# Interface edits in a minibinder against a DUF2383 domain-containing protein

The target is a DUF2383 domain-containing protein from Chloroflexota.

Target sequence: MNIEMQIILEVSNQAENFYEDALMLGDHAAYALKAGHRSQMTGLENIAESALKASDVLDYVKRQTARFSYWRQDFPHPEAAPGSFGERLKVYLEVELAKKRDVICKDKLKIGNTTDEDRRIRRKVYLSLMRQFLRNMIAQYEYRVSFDEKSKKGA

Starting binder sequence: SVPEKAAFIDKLFSLGLDLDELKALLAELRKQMEKVVEEYEATPDKDGKRLQQLIDQYLRIQNAEIVTRVYIYYAKIEEEARAKQ

Structure prediction before any mutation:
């Protein structure tokens, strides 16, 4: 199996380790953005799918957080970690997914960080992790906003 | 994509699937993903366009698998809450 499908499959396996984190941030996104700012999730998904490097995704999250007050909303859920939606998302992508990239590269793919090819593969793993996380988070966002809209049908 | 996910979510709401039906759907989606991997492994390395089509197909099916998992997650929580009462 060539490296491209292997990365996808290994990232899919690791998604079990961050599934609930993605759902919590998806719920935070639904609270902060509601259905009215759904285009922000479309834009985030488009950047994640088109980006050539992780910094493009991180810069987008940072920029949206600086520009829009709804990205800066805290989640008033009693079990939610402190921080705005944008801050929590950026830290997770930057810290937790970078750790998972390092584990996948070292333990599953058996590559270092010494050659240009190693660094290219590491960048692909990191982007694939970001894409998987965001796909899970956005699915939860869509579920939550659709559920809320249907619950208010009588209004 | 976000519009595609929203349409699939609306469809699942309208079908009213129970937990067993959702699990069966998840298993079928995962079976389809496995078949795509098998076809990928059988495709010659030189056929780069076909290999990319199979990656794209895998990711499309995985989008549906991800949404179905969200429904299963909440269906389990609802059953656990009902069982405690």
């Amino acid at each position: 199996m060539n490296i491209e499908m292997q990365i996808i499959l290994e990232v899919s396996n690791q998604a079990e380790n961050f599934y609930e984190d993605a759902l919590m941030l998806g719920d935070h996104a639904a609270y902060a953005l509601k259905a009215g700012h759904r285009s922000q999730m479309t834009g985030l998904e488009n950047i994640a799918e088109s980006a050539l490097k992780a910094s493009d995704v991180l810069d987008y999250v940072k920029r949206q957080t600086a520009r829009f007050s709804y990205w800066r909303q805290d989640f008033p859920h009693p079990e939610a970690a402190p921080g705005s939606f944008g801050e929590r998302l950026k830290v997770y992508l930057e810290v937790e997914l970078a750790k998972k990239r390092d584990v996948i590269c070292k333990d599953k793919l058996k590559i270092g960080n010494t050659t240009d090819e190693d660094r290219r593969i590491r960048r692909k793993v990191y982007l694939s992790l970001m894409r998987q996380f965001l796909r899970n988070m956005i699915a939860q966002y869509e579920y939550r906003v659709s559920f809320d809209e249907k619950s208010k049908k009588g209004a | 994509s976000v519009p595609e996910k929203a349409a699939f979510i609306d469809k699942l709401f309208s079908l009213g699937l129970d937990l067993d039906e959702l699990k069966a759907l998840l298993a079928e989606l995962r079976k389809q993903m496995e078949k795509v991997v098998e076809e990928y492994e059988a495709t010659p390395d030189k056929d780069g366009k076909r290999l990319q089509q199979l990656i794209d197909q895998y990711l499309r099916i995985q989008n549906a698998e991800i949404v179905t998992r969200v429904y299963i997650y909440y269906a389990k929580i609802e059953e656990e809450a009902r069982a405690k009462q």

All structures and binding changes described here are computational predictions, not experimental observations.

## Binder helices 2 and 3

Variant 1 makes the edit I55W in binder helix 3, where the isoleucine rests against target I8. The edit is predicted to destabilize the complex greatly, and the starting design remains the parent sequence. No reliable bound arrangement emerges, so the tryptophan's contacts are unknown. Its large, rigid ring may not fit beside the target's first helix.

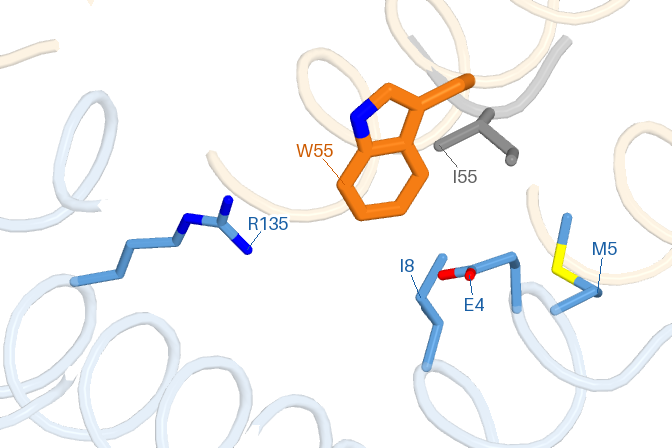
I55W is shown with target E4, M5, I8 and R135, with the old side chain in gray, the new one in orange and target residues in blue. Only one of the repeated predictions is pictured each time, with dashes for its possible hydrogen bonds; the text counts only contacts that most of the models share.

Variant 2 carries V37M in helix 2, replacing a valine that touches target L9. The modelled interaction gets much weaker, and the edit is dropped. Again the binder cannot be placed with confidence. A short, branched side chain may suit this spot better than a longer one.

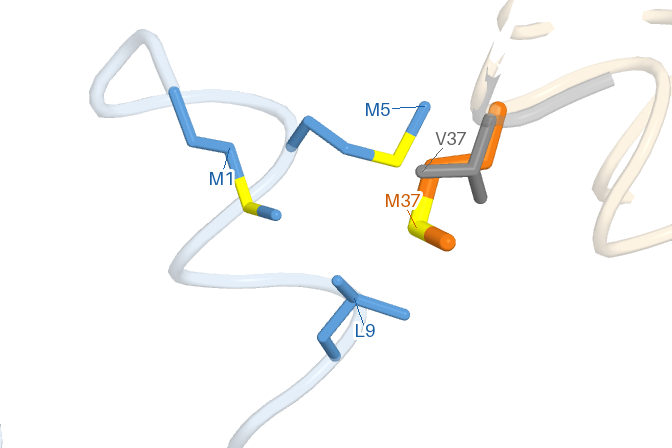
V37M is shown with target M1, M5 and L9.

Variant 3 introduces V70I in helix 3, where the valine contacts target Y143. This is predicted to stabilize the complex greatly, and the variant becomes the parent sequence. The isoleucine keeps that contact, reaches target L23, A139 and Q140, and has a backbone hydrogen bond with target Y19. Binder V2 meanwhile shifts from target R38, M41 and T42 toward E45. The added methyl group probably fills nonpolar space between target helices.

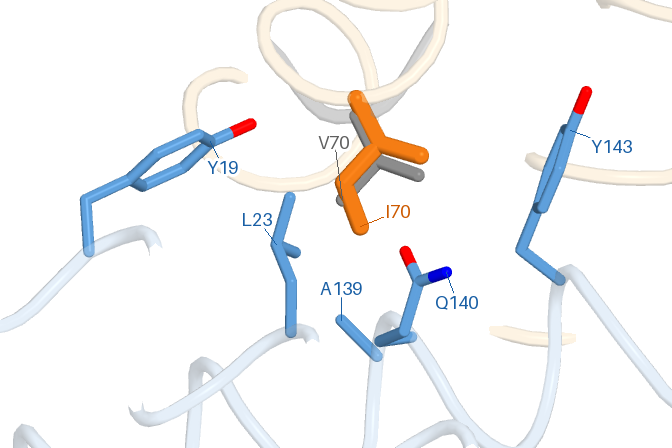
V70I is shown among target Y19, L23, A139, Q140 and Y143.

Variant 4 combines A64R and Y73K in helix 3. A64 has no lasting contact with the target, while Y73 lies against target Y19 and L23. The modelled interaction gets stronger, and both edits enter the parent sequence. K73 still touches target L23 and forms a salt bridge with E20, although binder I70 loses target L23 and binder R69 loses a backbone hydrogen bond with target Y19. R64 finds no steady partner, so the new charge pair is a plausible cause, but neither edit is tested alone.

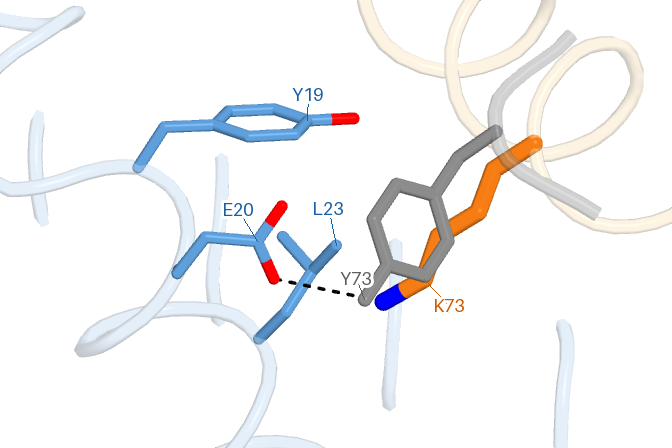
Y73K is shown beside target Y19, E20 and L23.

Variant 5 makes the edit I55R at the isoleucine that meets target I8. The predicted stability is about the same, and the parent sequence is kept. The arginine lies along target E4, M5 and I8, while binder Y58 gains target M5 and binder L59 gains target I8. Unlike tryptophan, its flexible chain can presumably adapt to this surface and supply the nonpolar contact.

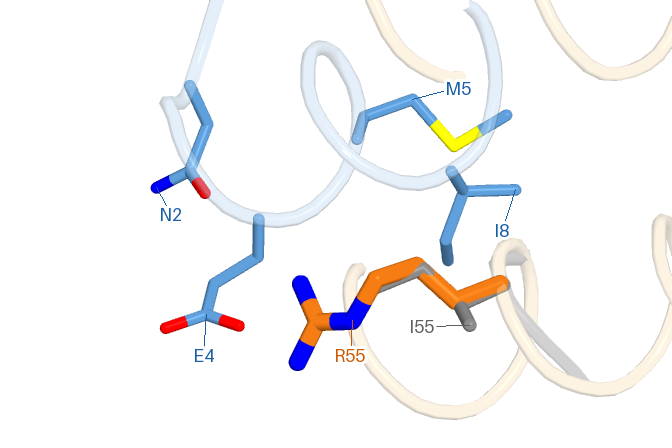
I55R is shown with target N2, E4, M5 and I8.

Variant 6 pairs E41H in helix 2 with Y58N in helix 3. E41 touches target M1, and Y58 covers target I8 and L9. The pair is predicted to destabilize the complex and is set aside. H41 only grazes target M5, and N58 hardly reaches target I8. Binder Q62 trades its hydrogen bond with target S12 for one with R135. Losing aromatic cover over a hydrophobic patch is a likely cost, though E41H may contribute.

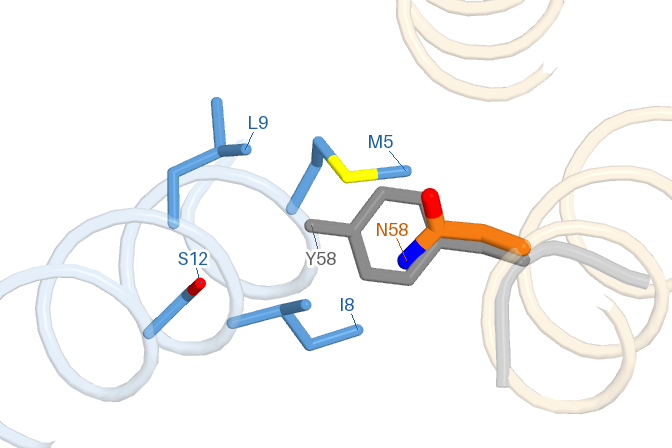
Y58N is shown facing target M5, I8, L9 and S12.

Variant 7 carries Q62E and Y74G in helix 3. Q62 hydrogen bonds to target S12 and Q132, while Y74 hydrogen bonds to target Q140 and R144 and leans on Y143. The modelled interaction is essentially unchanged, and neither edit is kept. E62 retains the hydrogen bonds and adds a salt bridge with target R135, whereas G74 only brushes target Y143. Binder K5 and I66 also gain contact with target R135, and K5 with target I138. These gains may offset the loss of the tyrosine, or both edits may matter little.

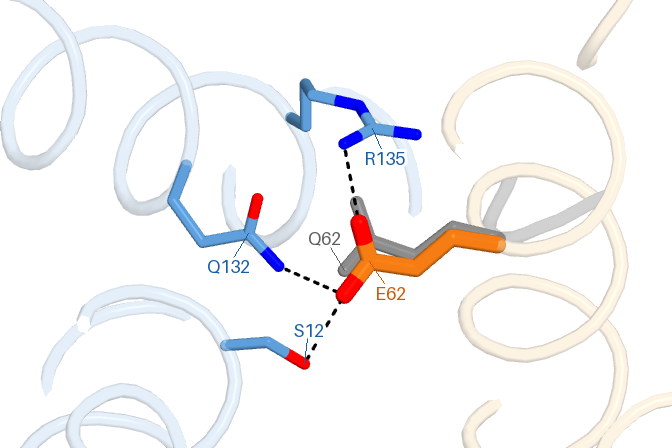
Q62E is shown with target S12, Q132 and R135.

## Binder helix 1 and the contacts around target L9 and Y143

Variant 8 combines V2K in helix 1 with V37F in helix 2. V2 touches target T42 and E45, with a backbone hydrogen bond to the latter, and V37 meets target L9. The modelled interaction gets weaker, so the parent sequence stands. K2 keeps target T42 but leaves E45 and hydrogen bonds to N46. F37 spreads over target M1, M5 and L9, while binder E41 loses target M1 and binder Y58 loses target L9. The ring may displace its neighbours, in line with the V37M result, but the effect of V2K cannot be separated.

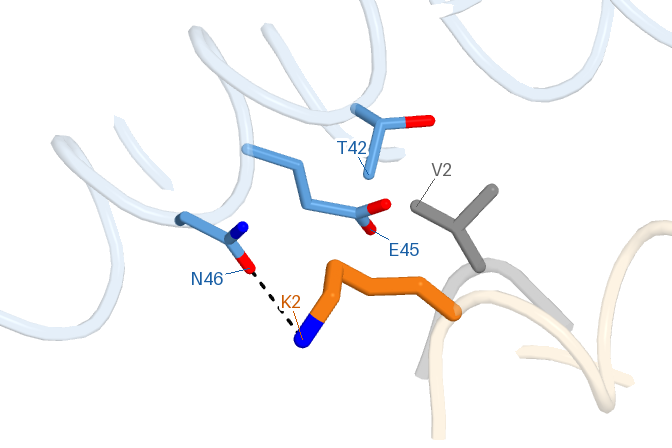
V2K is shown near target T42, E45 and N46.

Variant 9 makes the edits I9L in helix 1 and I66Q in helix 3. I9 sits against target E142 and Y143, and I66 against target N136. Together they are predicted to destabilize the complex severely, and both are discarded. The leucine keeps the same partners, and Q66 hydrogen bonds to target N136. Binder V2 loses packing against target E45 and binder F13 loses target S146, while binder Y74 settles against target R144. These modest changes do not readily explain so large a loss. Altered branching at position 9 or the cost of burying an amide at 66 could be responsible.

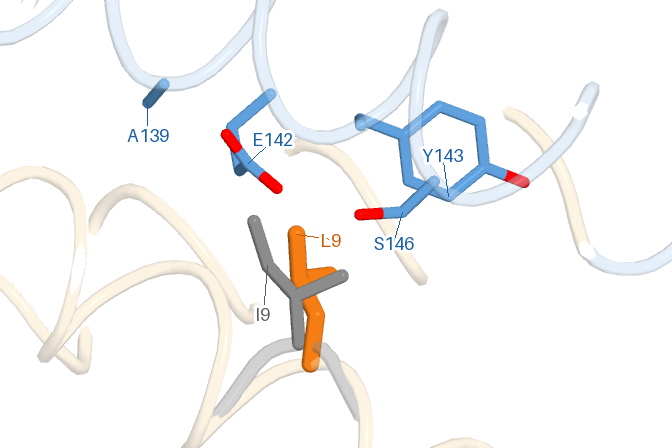
I9L is shown with target A139, E142, Y143 and S146.

Variant 10 joins I9H to Y74V. Both original residues touch target Y143, with I9 also meeting target E142 and Y74 hydrogen bonding to target Q140 and R144. The modelled interaction weakens, and the edits are not retained. Both new side chains contact only target Y143, and binder F13 loses target Y143 and S146. Binder L59, Q62 and N63 gain hydrogen bonds with target R135, although L59 stops packing against it. Since variant 7 tolerates losing Y74, the polar histidine may be unsettling helix 1, though that comparison is clouded by Q62E.

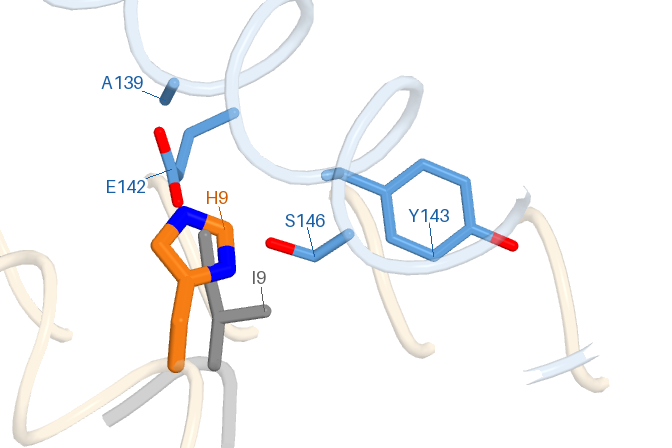
I9H is shown beside target A139, E142, Y143 and S146.

Variant 11 carries Y58S alone, replacing the helix 3 ring that covers target I8 and L9. A large destabilization is predicted, and the tyrosine stays. The serine makes no persistent target contact. Farther away, binder Y40 loses its hydrogen bond to target N2, and binder F13 loses target Y143 and S146. Taken with variant 6, this suggests that a large side chain on this hydrophobic patch helps seat the whole binder.

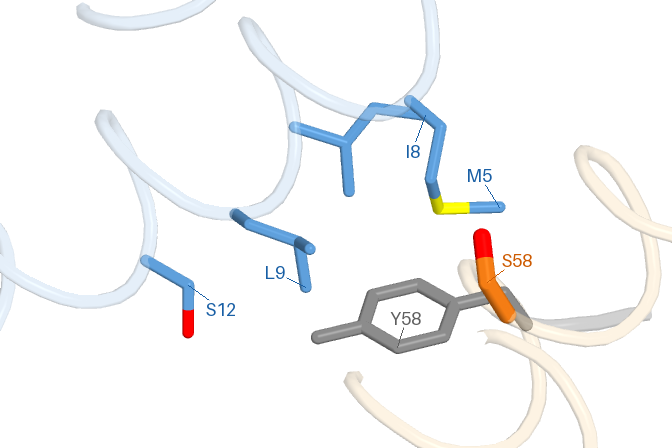
Y58S is shown opposite target M5, I8, L9 and S12.

## Charged target residues and their surroundings

Variant 12 introduces A6I in helix 1, where the alanine touches target E142. The modelled interaction stays about as strong, and the parent sequence is unchanged. The isoleucine has the same partner, so its extra bulk apparently finds little to cover.

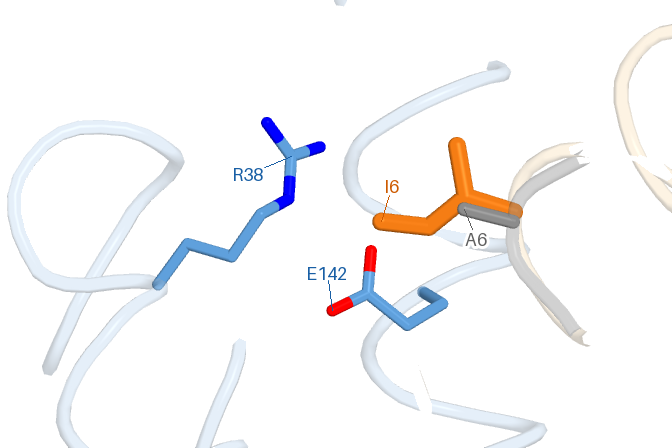
A6I is shown with target R38 and E142.

Variant 13 makes the edit R69L in helix 3. The arginine forms a salt bridge with target E16 and lies against Y19. The edit is predicted neither to stabilize nor to destabilize the complex appreciably, and it is not adopted. The leucine keeps the contact with target Y19 but cannot pair with E16. The salt bridge may add little, or nonpolar contact with the ring may compensate.

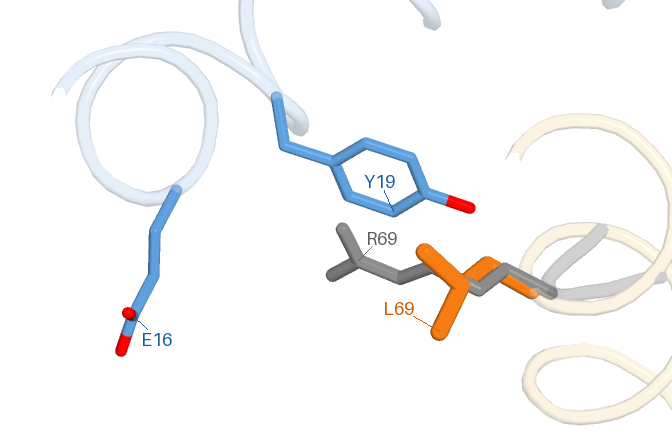
R69L is shown next to target E16 and Y19.

Variant 14 combines A6I with Y71F in helix 3. A6 contacts target E142, and Y71 contacts target Y143. The modelled interaction gets stronger, and both edits pass into the parent sequence. I6 now reaches target R38 as well as E142, while F71 stays on target Y143. Because A6I alone makes little difference, the gain probably comes from Y71F or from the combination. Removing the hydroxyl could spare the cost of stripping water from a polar group while preserving the aromatic contact.

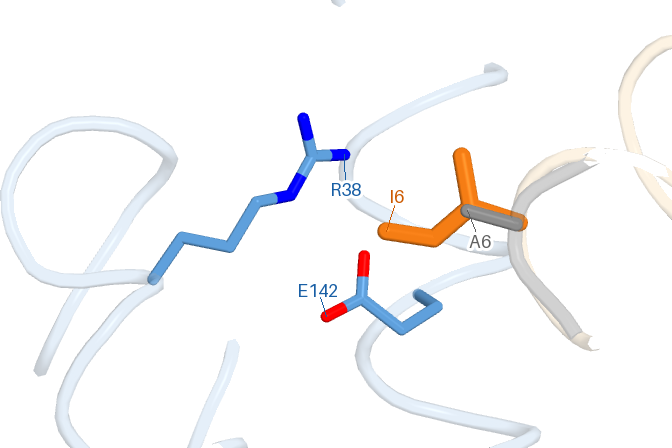
A6I is shown in this variant with target R38 and E142.

Variant 15 carries K5R in helix 1 and L51M in helix 3. K5 forms a salt bridge with target E45 and touches A139, while L51 only skims target N2. The predicted stability hardly moves, and the parent sequence is retained. R5 keeps the lysine's contacts and adds a salt bridge with target E142, and M51 rests more fully on target N2. Competition from water may limit what is gained at these polar residues.

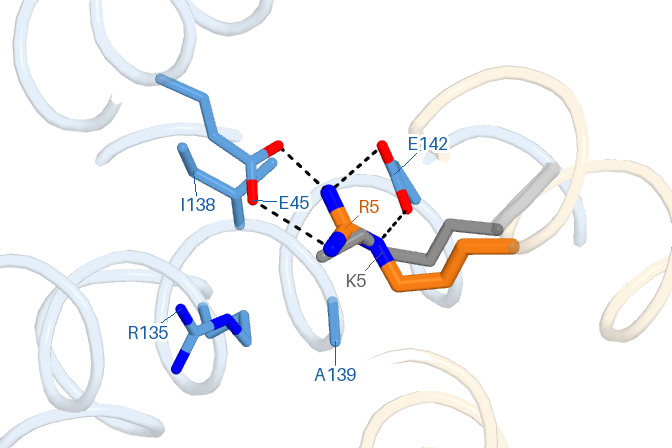
K5R is shown among target E45, R135, I138, A139 and E142.

Variant 16 pairs I6E with L51N. I6 lies against target R38 and E142, and L51 has a marginal contact with target N2. The modelled interaction is about the same, and neither edit is carried forward. E6 forms a salt bridge with target R38 but sits near the negative charge of target E142, so attraction and repulsion may cancel. N51 remains only just in reach of target N2.

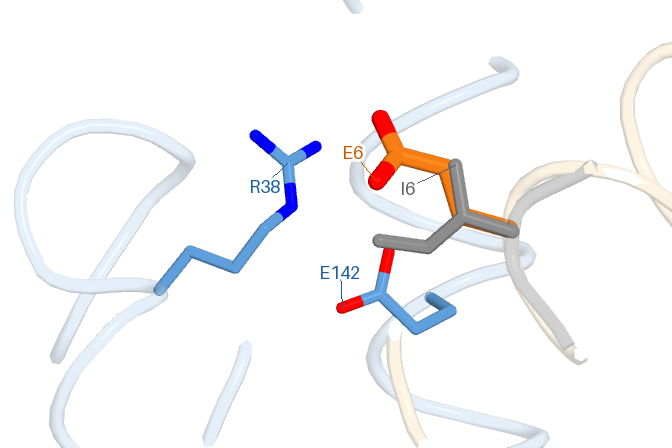
I6E is shown beside target R38 and E142.

## The whole interface

The best design is variant 14, which carries A6I, A64R, V70I, Y71F and Y73K. It is predicted to form a much more stable complex than the starting design, and its interface is modelled with confidence.

Final binder sequence: SVPEKIAFIDKLFSLGLDLDELKALLAELRKQMEKVVEEYEATPDKDGKRLQQLIDQYLRIQNREIVTRIFIKYAKIEEEARAKQ

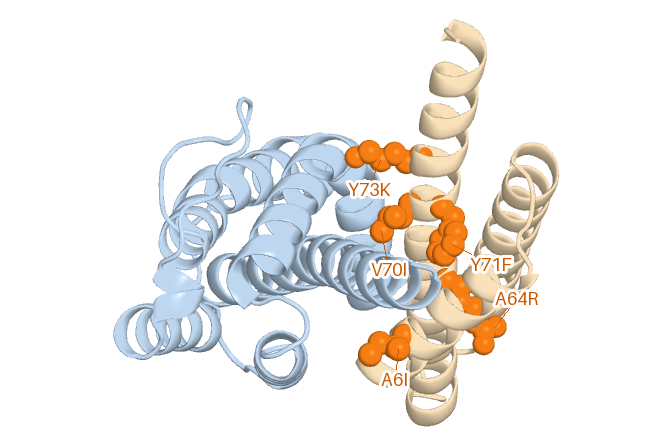
The final complex is shown with the target in pale blue, the binder in pale orange and the side chains that differ from the start as orange spheres.

The predictions favor hydrophobic side chains around target Y143. Isoleucine at binder position 70 has the clearest support, alongside binder I9, F13 and F71. At target I8 and L9, they favor a large ring at binder position 58, a compact valine at 37, and isoleucine or a flexible arginine at 55. Between these patches, the best design keeps I66 on target N136 and Q62 hydrogen bonded to target S12 and Q132.

Charge pairs appear less decisive. Binder K73 opposite target E20 is part of a predicted gain, but variants that add salt bridges at binder positions 5, 6 or 62, or remove the one at 69, change little.

The predictions argue against tryptophan at binder position 55, larger side chains at 37 and small polar ones at 58. They also suggest caution in replacing binder I9 or I66, although that evidence comes only from paired edits.